# Binding a carboxymuconolactone decarboxylase family protein with a nanobody

A binder at this site must meet charged and nonpolar side chains on one mostly helical surface, and make up for the water it strips from any polar group it buries. The target is a bacterial carboxymuconolactone decarboxylase family protein. All structures and binding effects here are predicted by computation, not measured in a laboratory.

Target: MPSQELPSHYLYERQEHREFIDAVEHLGKVVRKAGPIEEKSAHLIQLAAAIAIDSEGAAHSHVRRALACGASPEEIFHSIILLTSTLGYPTVSKALSWAEDVIPGRGDGADAMSQSPSQDLH

Starting nanobody: EVQVVESGGGLVQPGGSLRLSCAASGFTFDDDSILMGWYRQAPGNQHERVAIIFSNGKTLYPDSVKGRFTISRDNAKNTGYLQMNSLKSEDTAVYYCATVLFGGGDYDYEYWGQGTQVTVSS

Numbering is sequential along each chain, with no antibody scheme. Each design edits the template, the best nanobody so far.

## CDR1 and CDR2

Design 1 changes phenylalanine 54 to methionine in CDR2, where the ring rests against target Arg64, Leu67 and Ala68. Predicted binding is on par with the template's, so the edit is not kept. The pose shifts, but methionine touches the same residues, suggesting that a flexible nonpolar chain can replace the ring.

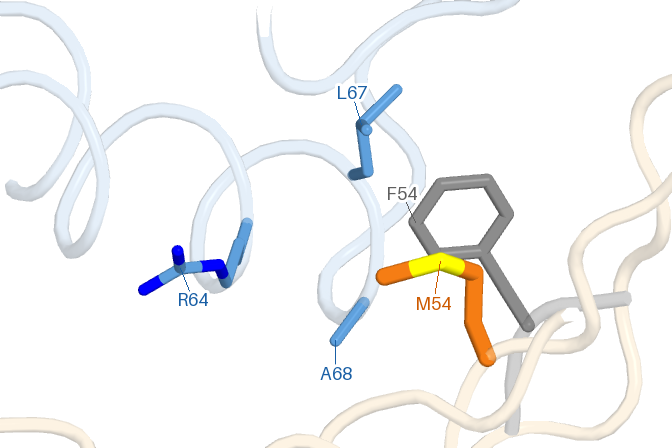
Phenylalanine 54 to methionine, with the old side chain gray, the new one orange, and target Arg64, Leu67 and Ala68 blue. Only one of the repeated predictions is pictured each time, with dashes for its possible hydrogen bonds; only those that persist from model to model count as bonds in the text.

Design 2 changes isoleucine 34 to proline in CDR1, at a contact with target Arg64. The modelled interface is plausibly as stable as before, and the template stays. Proline only grazes target Ala68, but new contacts elsewhere may compensate.

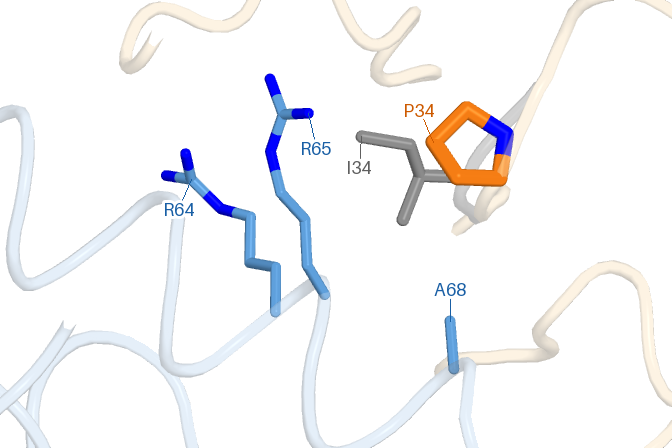
Isoleucine 34 to proline, with target Arg64, Arg65 and Ala68.

Design 3 changes phenylalanine 54 to tyrosine, adding a hydroxyl to the ring that meets target Arg64, Leu67 and Ala68. Binding is expected to match that of the template, which stays. In a shifted pose, tyrosine leaves Arg64 but keeps Leu67 and Ala68, which may be enough.

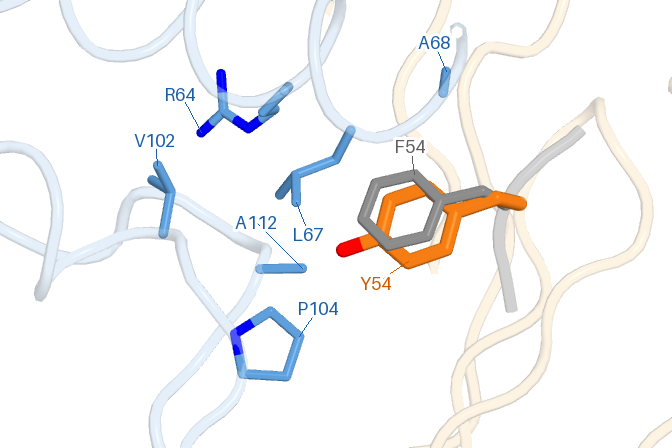
Phenylalanine 54 to tyrosine, with target Arg64, Leu67 and Ala68.

## CDR3 and the target helices

Design 4 changes glycine 103 to asparagine, where CDR3 only brushes target Glu25 and Arg65. Its computed binding is stronger, and it becomes the template. Asn103 lies against Glu25 and hydrogen-bonds through its backbone to Arg65. The pose shifts, and binder Gly105 and Asp106 engage target Arg32, so the benefit may come from reseating the loop.

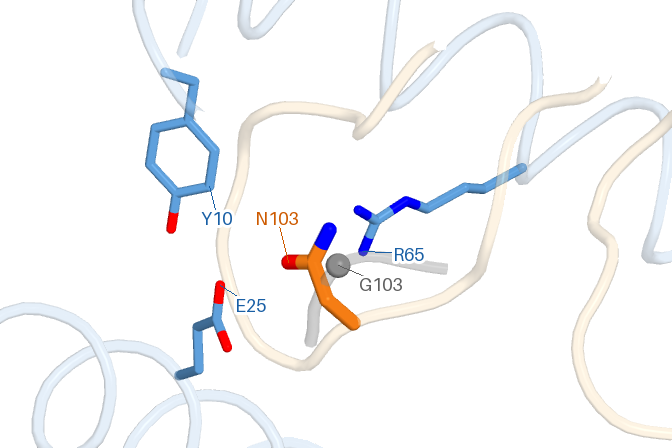
Glycine 103 to asparagine, with target Tyr10, Glu25 and Arg65.

Design 5 changes aspartate 108 to proline. The aspartate hydrogen-bonds to target Ser61 and forms salt bridges with target Arg64 and Arg65. The predicted interface is far less stable, and the edit is dropped. No reliable pose emerges, plausibly because proline removes the charge and constrains the backbone.

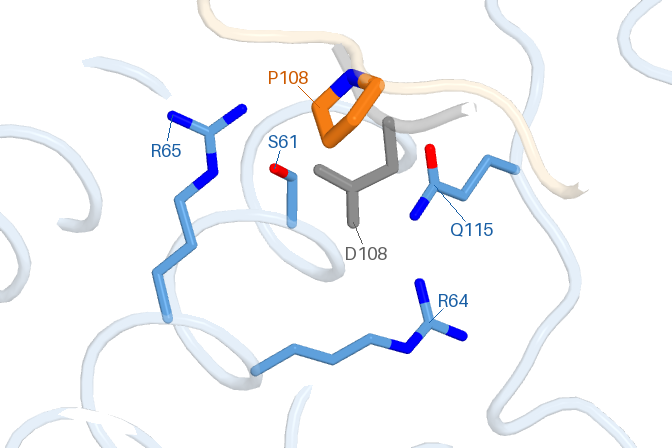
Aspartate 108 to proline, with target Ser61, Arg64 and Arg65.

Design 6 changes asparagine 103 to glycine and glycine 105 to phenylalanine. Asn103 meets target Glu25 and Arg65, while the Gly105 backbone bonds to target Arg32 and Arg65. This variant is expected to bind more weakly, and the template stays. Phe105 reaches target Val24, Gly28 and Val31, but the loop loses bonds to Arg32. Undoing the earlier gain could account for this, so the ring's own effect is unclear.

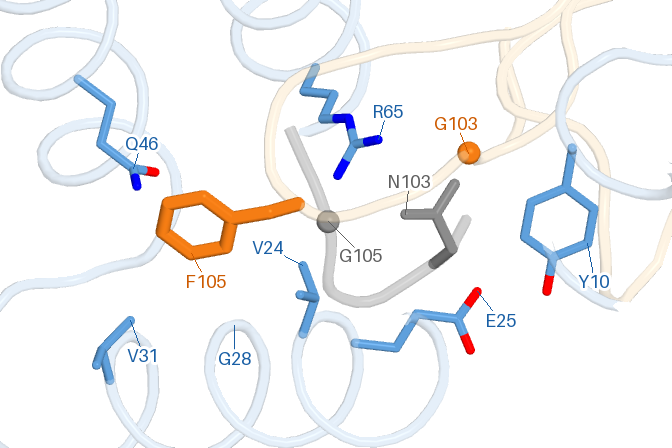
Asparagine 103 to glycine and glycine 105 to phenylalanine, with target Val24, Glu25, Gly28, Val31 and Arg65.

Design 7 changes tyrosine 107 to histidine and tyrosine 109 to phenylalanine. Tyr107 touches target Tyr10, Gly57 and Ala58 and hydrogen-bonds to Ser55; Tyr109 touches target Tyr10 and bonds to Arg14 and Glu25. Predicted binding is weaker than the template's, and neither edit is kept. Both new rings still meet Tyr10, but the hydrogen bonds vanish, a likely cost that cannot be assigned to either edit alone.

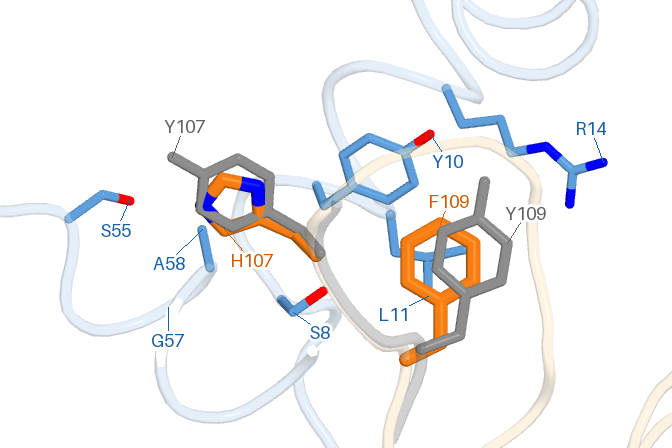
Tyrosine 107 to histidine and tyrosine 109 to phenylalanine, with target Tyr10, Arg14 and Ser55.

Design 8 changes glycine 104 to arginine, where the backbone hydrogen-bonds to target Arg32. The computed interface is far less stable, and glycine stays. The nanobody cannot be placed with confidence; a bulky cation may crowd the loop or repel Arg32.

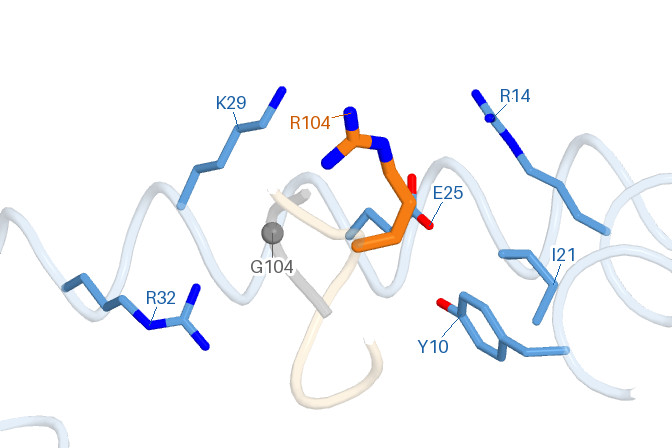
Glycine 104 to arginine, laid onto the template's pose, with target Glu25, Lys29 and Arg32.

## Contacts around target Arg64

Design 9 changes leucine 35 to asparagine in CDR1 and phenylalanine 54 to glycine in CDR2. Both old residues lean on target Arg64, and the ring also covers Leu67 and Ala68. Binding is expected to be far weaker, and both edits are dropped. No dependable pose results, perhaps because the pair removes too much nonpolar surface.

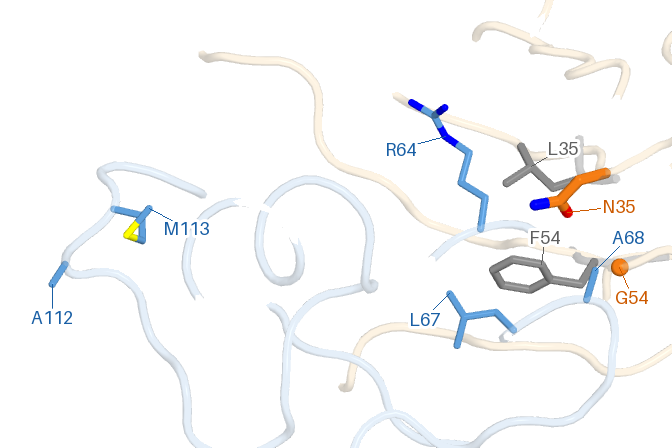
Leucine 35 to asparagine and phenylalanine 54 to glycine, with target Arg64, Leu67 and Ala68.

## The middle of CDR3

Design 10 changes tyrosine 107 to tryptophan, replacing the ring that meets target Tyr10, Ser55, Gly57 and Ala58. Its predicted binding is stronger, making it the template. In a shifted pose, Trp107 lies against target Tyr10, Val24 and Glu25, hydrogen-bonds to Glu25, and bonds through its backbone to Arg65. The larger ring probably fills this space better.

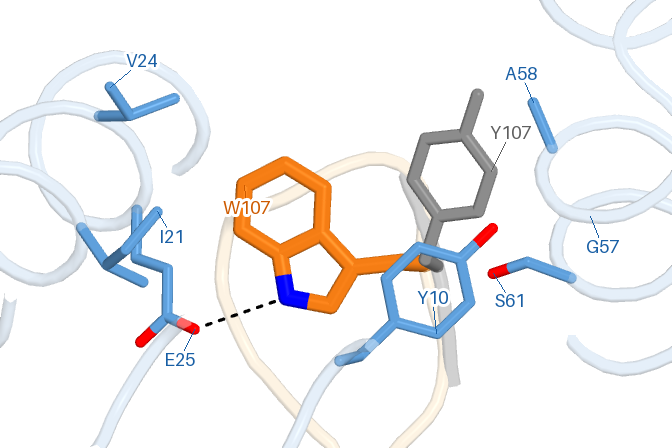
Tyrosine 107 to tryptophan, with target Tyr10, Val24 and Glu25.

Design 11 changes aspartate 108 to asparagine, neutralizing the group that holds target Ser61, Arg64 and Arg65. The modelled interface is far less stable, and aspartate stays. The pose moves, the salt bridges disappear, and asparagine merely skims target Gly57, Ser61 and Arg64. Since this similarly shaped residue fares badly, as proline does, charge is the likely requirement.

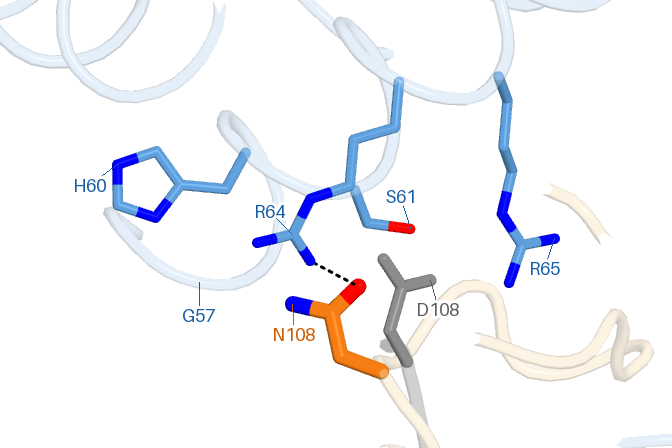
Aspartate 108 to asparagine, with target Ser61, Arg64 and Arg65.

## CDR2 and CDR3

Design 12 changes leucine 60 to methionine, at a CDR2 contact with target Pro104. Binding is expected to be on par with that of the template, which stays. The pose shifts and methionine meets target Leu67 instead, apparently an even trade of nonpolar contacts.

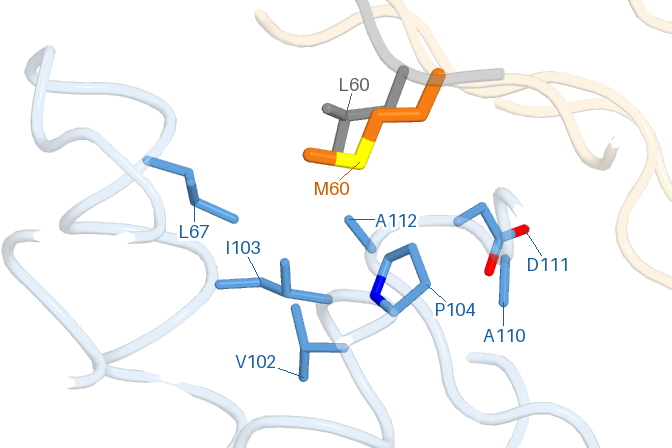
Leucine 60 to methionine, with target Leu67 and Pro104.

Design 13 changes threonine 59 to asparagine in CDR2 and glutamate 110 to glutamine in CDR3. Thr59 has no lasting target contact, while Glu110 forms a salt bridge with target Arg64. Computed binding is weaker, and neither edit is kept. Asn59 also finds no steady partner, and Gln110 makes only glancing contacts. The lost bridge is a plausible cause, though neither edit is tested alone.

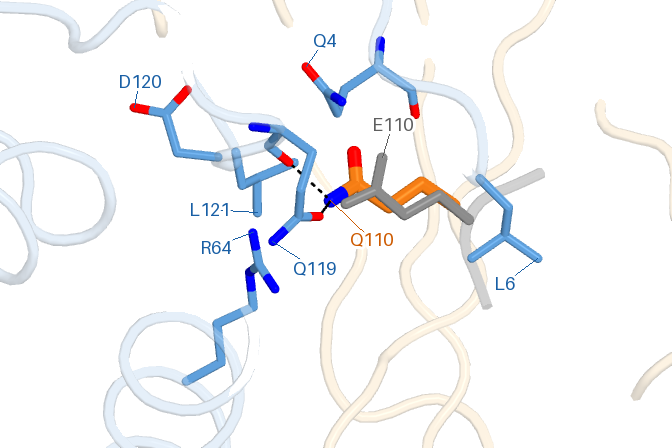
Glutamate 110 to glutamine, with target Leu6, Arg64 and Asp120.

Design 14 changes glycine 104 to leucine and aspartate 108 to proline in CDR3. The glycine bonds to target Arg32, and the aspartate to target Ser61, Arg64 and Arg65. The predicted interface is far less stable, and the template stays. No trustworthy pose is found. Proline alone does similar damage in design 5, so little can be inferred about leucine.

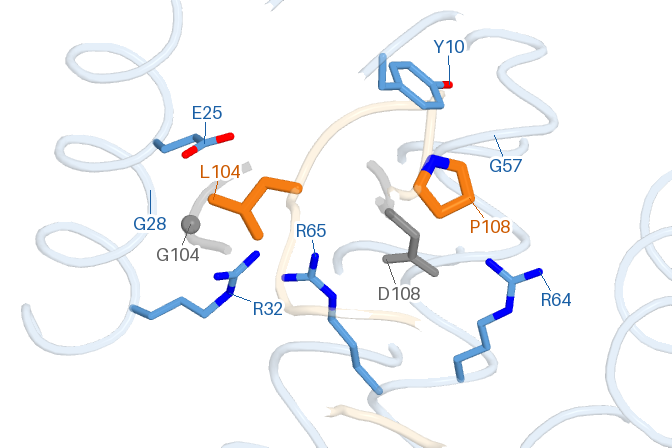
Glycine 104 to leucine and aspartate 108 to proline, laid onto the template's pose, with target Arg32, Arg64 and Arg65.

Design 15 changes glycine 105 to glutamate, where the CDR3 backbone bonds to target Arg65. Binding is expected to be far weaker, and the edit is dropped. That bond survives, but the pose shifts, breaking the bonds from binder Gly104 to target Arg32 and from binder Asn56 to target Leu67. Despite the nearby arginines, the loop may have little room for this side chain.

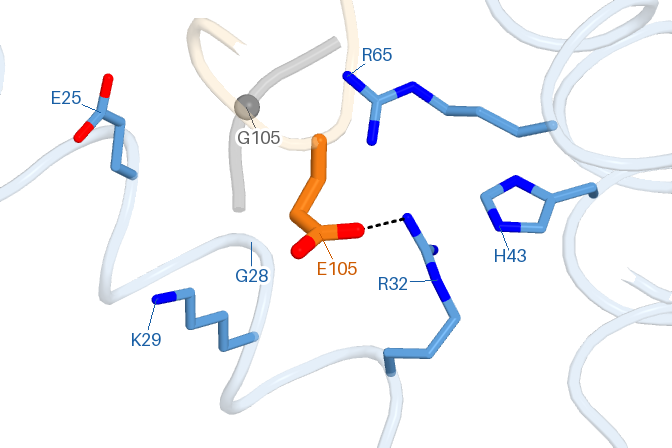
Glycine 105 to glutamate, with target Glu25, Arg32 and Arg65.

Design 16 changes lysine 58 to leucine and leucine 60 to methionine in CDR2. The lysine only grazes target Leu67 and Ala71 through Pro73, while Leu60 touches target Pro104. Predicted binding is stronger, and both edits enter the template. In a shifted pose, both new residues meet target Leu67 and Met60 reaches target Ile103, although binder Trp107 loses its hydrogen bond to target Glu25. Methionine alone makes little difference in design 12, so the gain seems to need Leu58, perhaps forming a nonpolar patch with Met60.

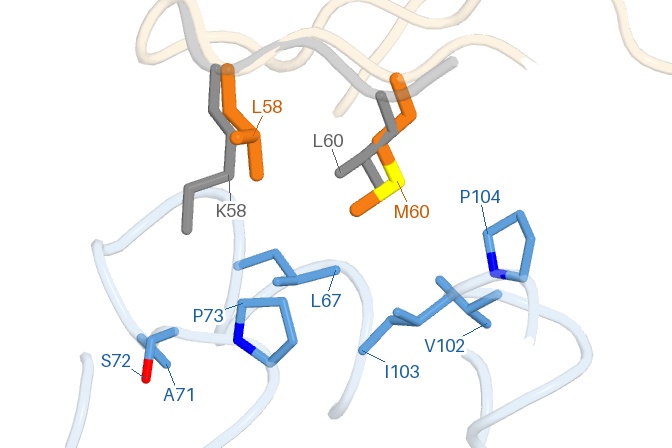
Lysine 58 to leucine and leucine 60 to methionine, with target Leu67, Ile103 and Pro104.

## The whole interface

Design 16 is the best overall, carrying Leu58, Met60, Asn103 and Trp107. It is predicted to bind far better than the starting nanobody, with a confidently modelled interface.

Final nanobody: EVQVVESGGGLVQPGGSLRLSCAASGFTFDDDSILMGWYRQAPGNQHERVAIIFSNGLTMYPDSVKGRFTISRDNAKNTGYLQMNSLKSEDTAVYYCATVLFNGGDWDYEYWGQGTQVTVSS

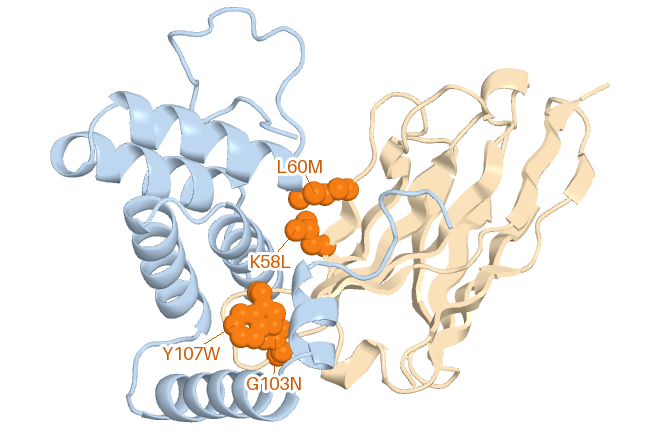
The final complex, with the target pale blue, the binder pale orange and side chains that differ from the start as orange spheres.

The predictions favor a binder with acidic side chains facing target Arg64 and Arg65: Asp108 above all, and probably Glu110. They favor binder Asn103 followed by glycines at 104 and 105, a stretch whose backbone bonds to target Arg32 and Arg65. Beside target Tyr10, they favor tryptophan at binder position 107 and possibly a hydrogen-bonding tyrosine at 109.

Around target Leu67, they favor nonpolar bulk at binder positions 54, 58 and 60, with phenylalanine, methionine and tyrosine all serving at 54. The edits they disfavor most are neutralizing position 108, putting large charged side chains at 104 or 105, and stripping the nonpolar side chains from 35 and 54 together.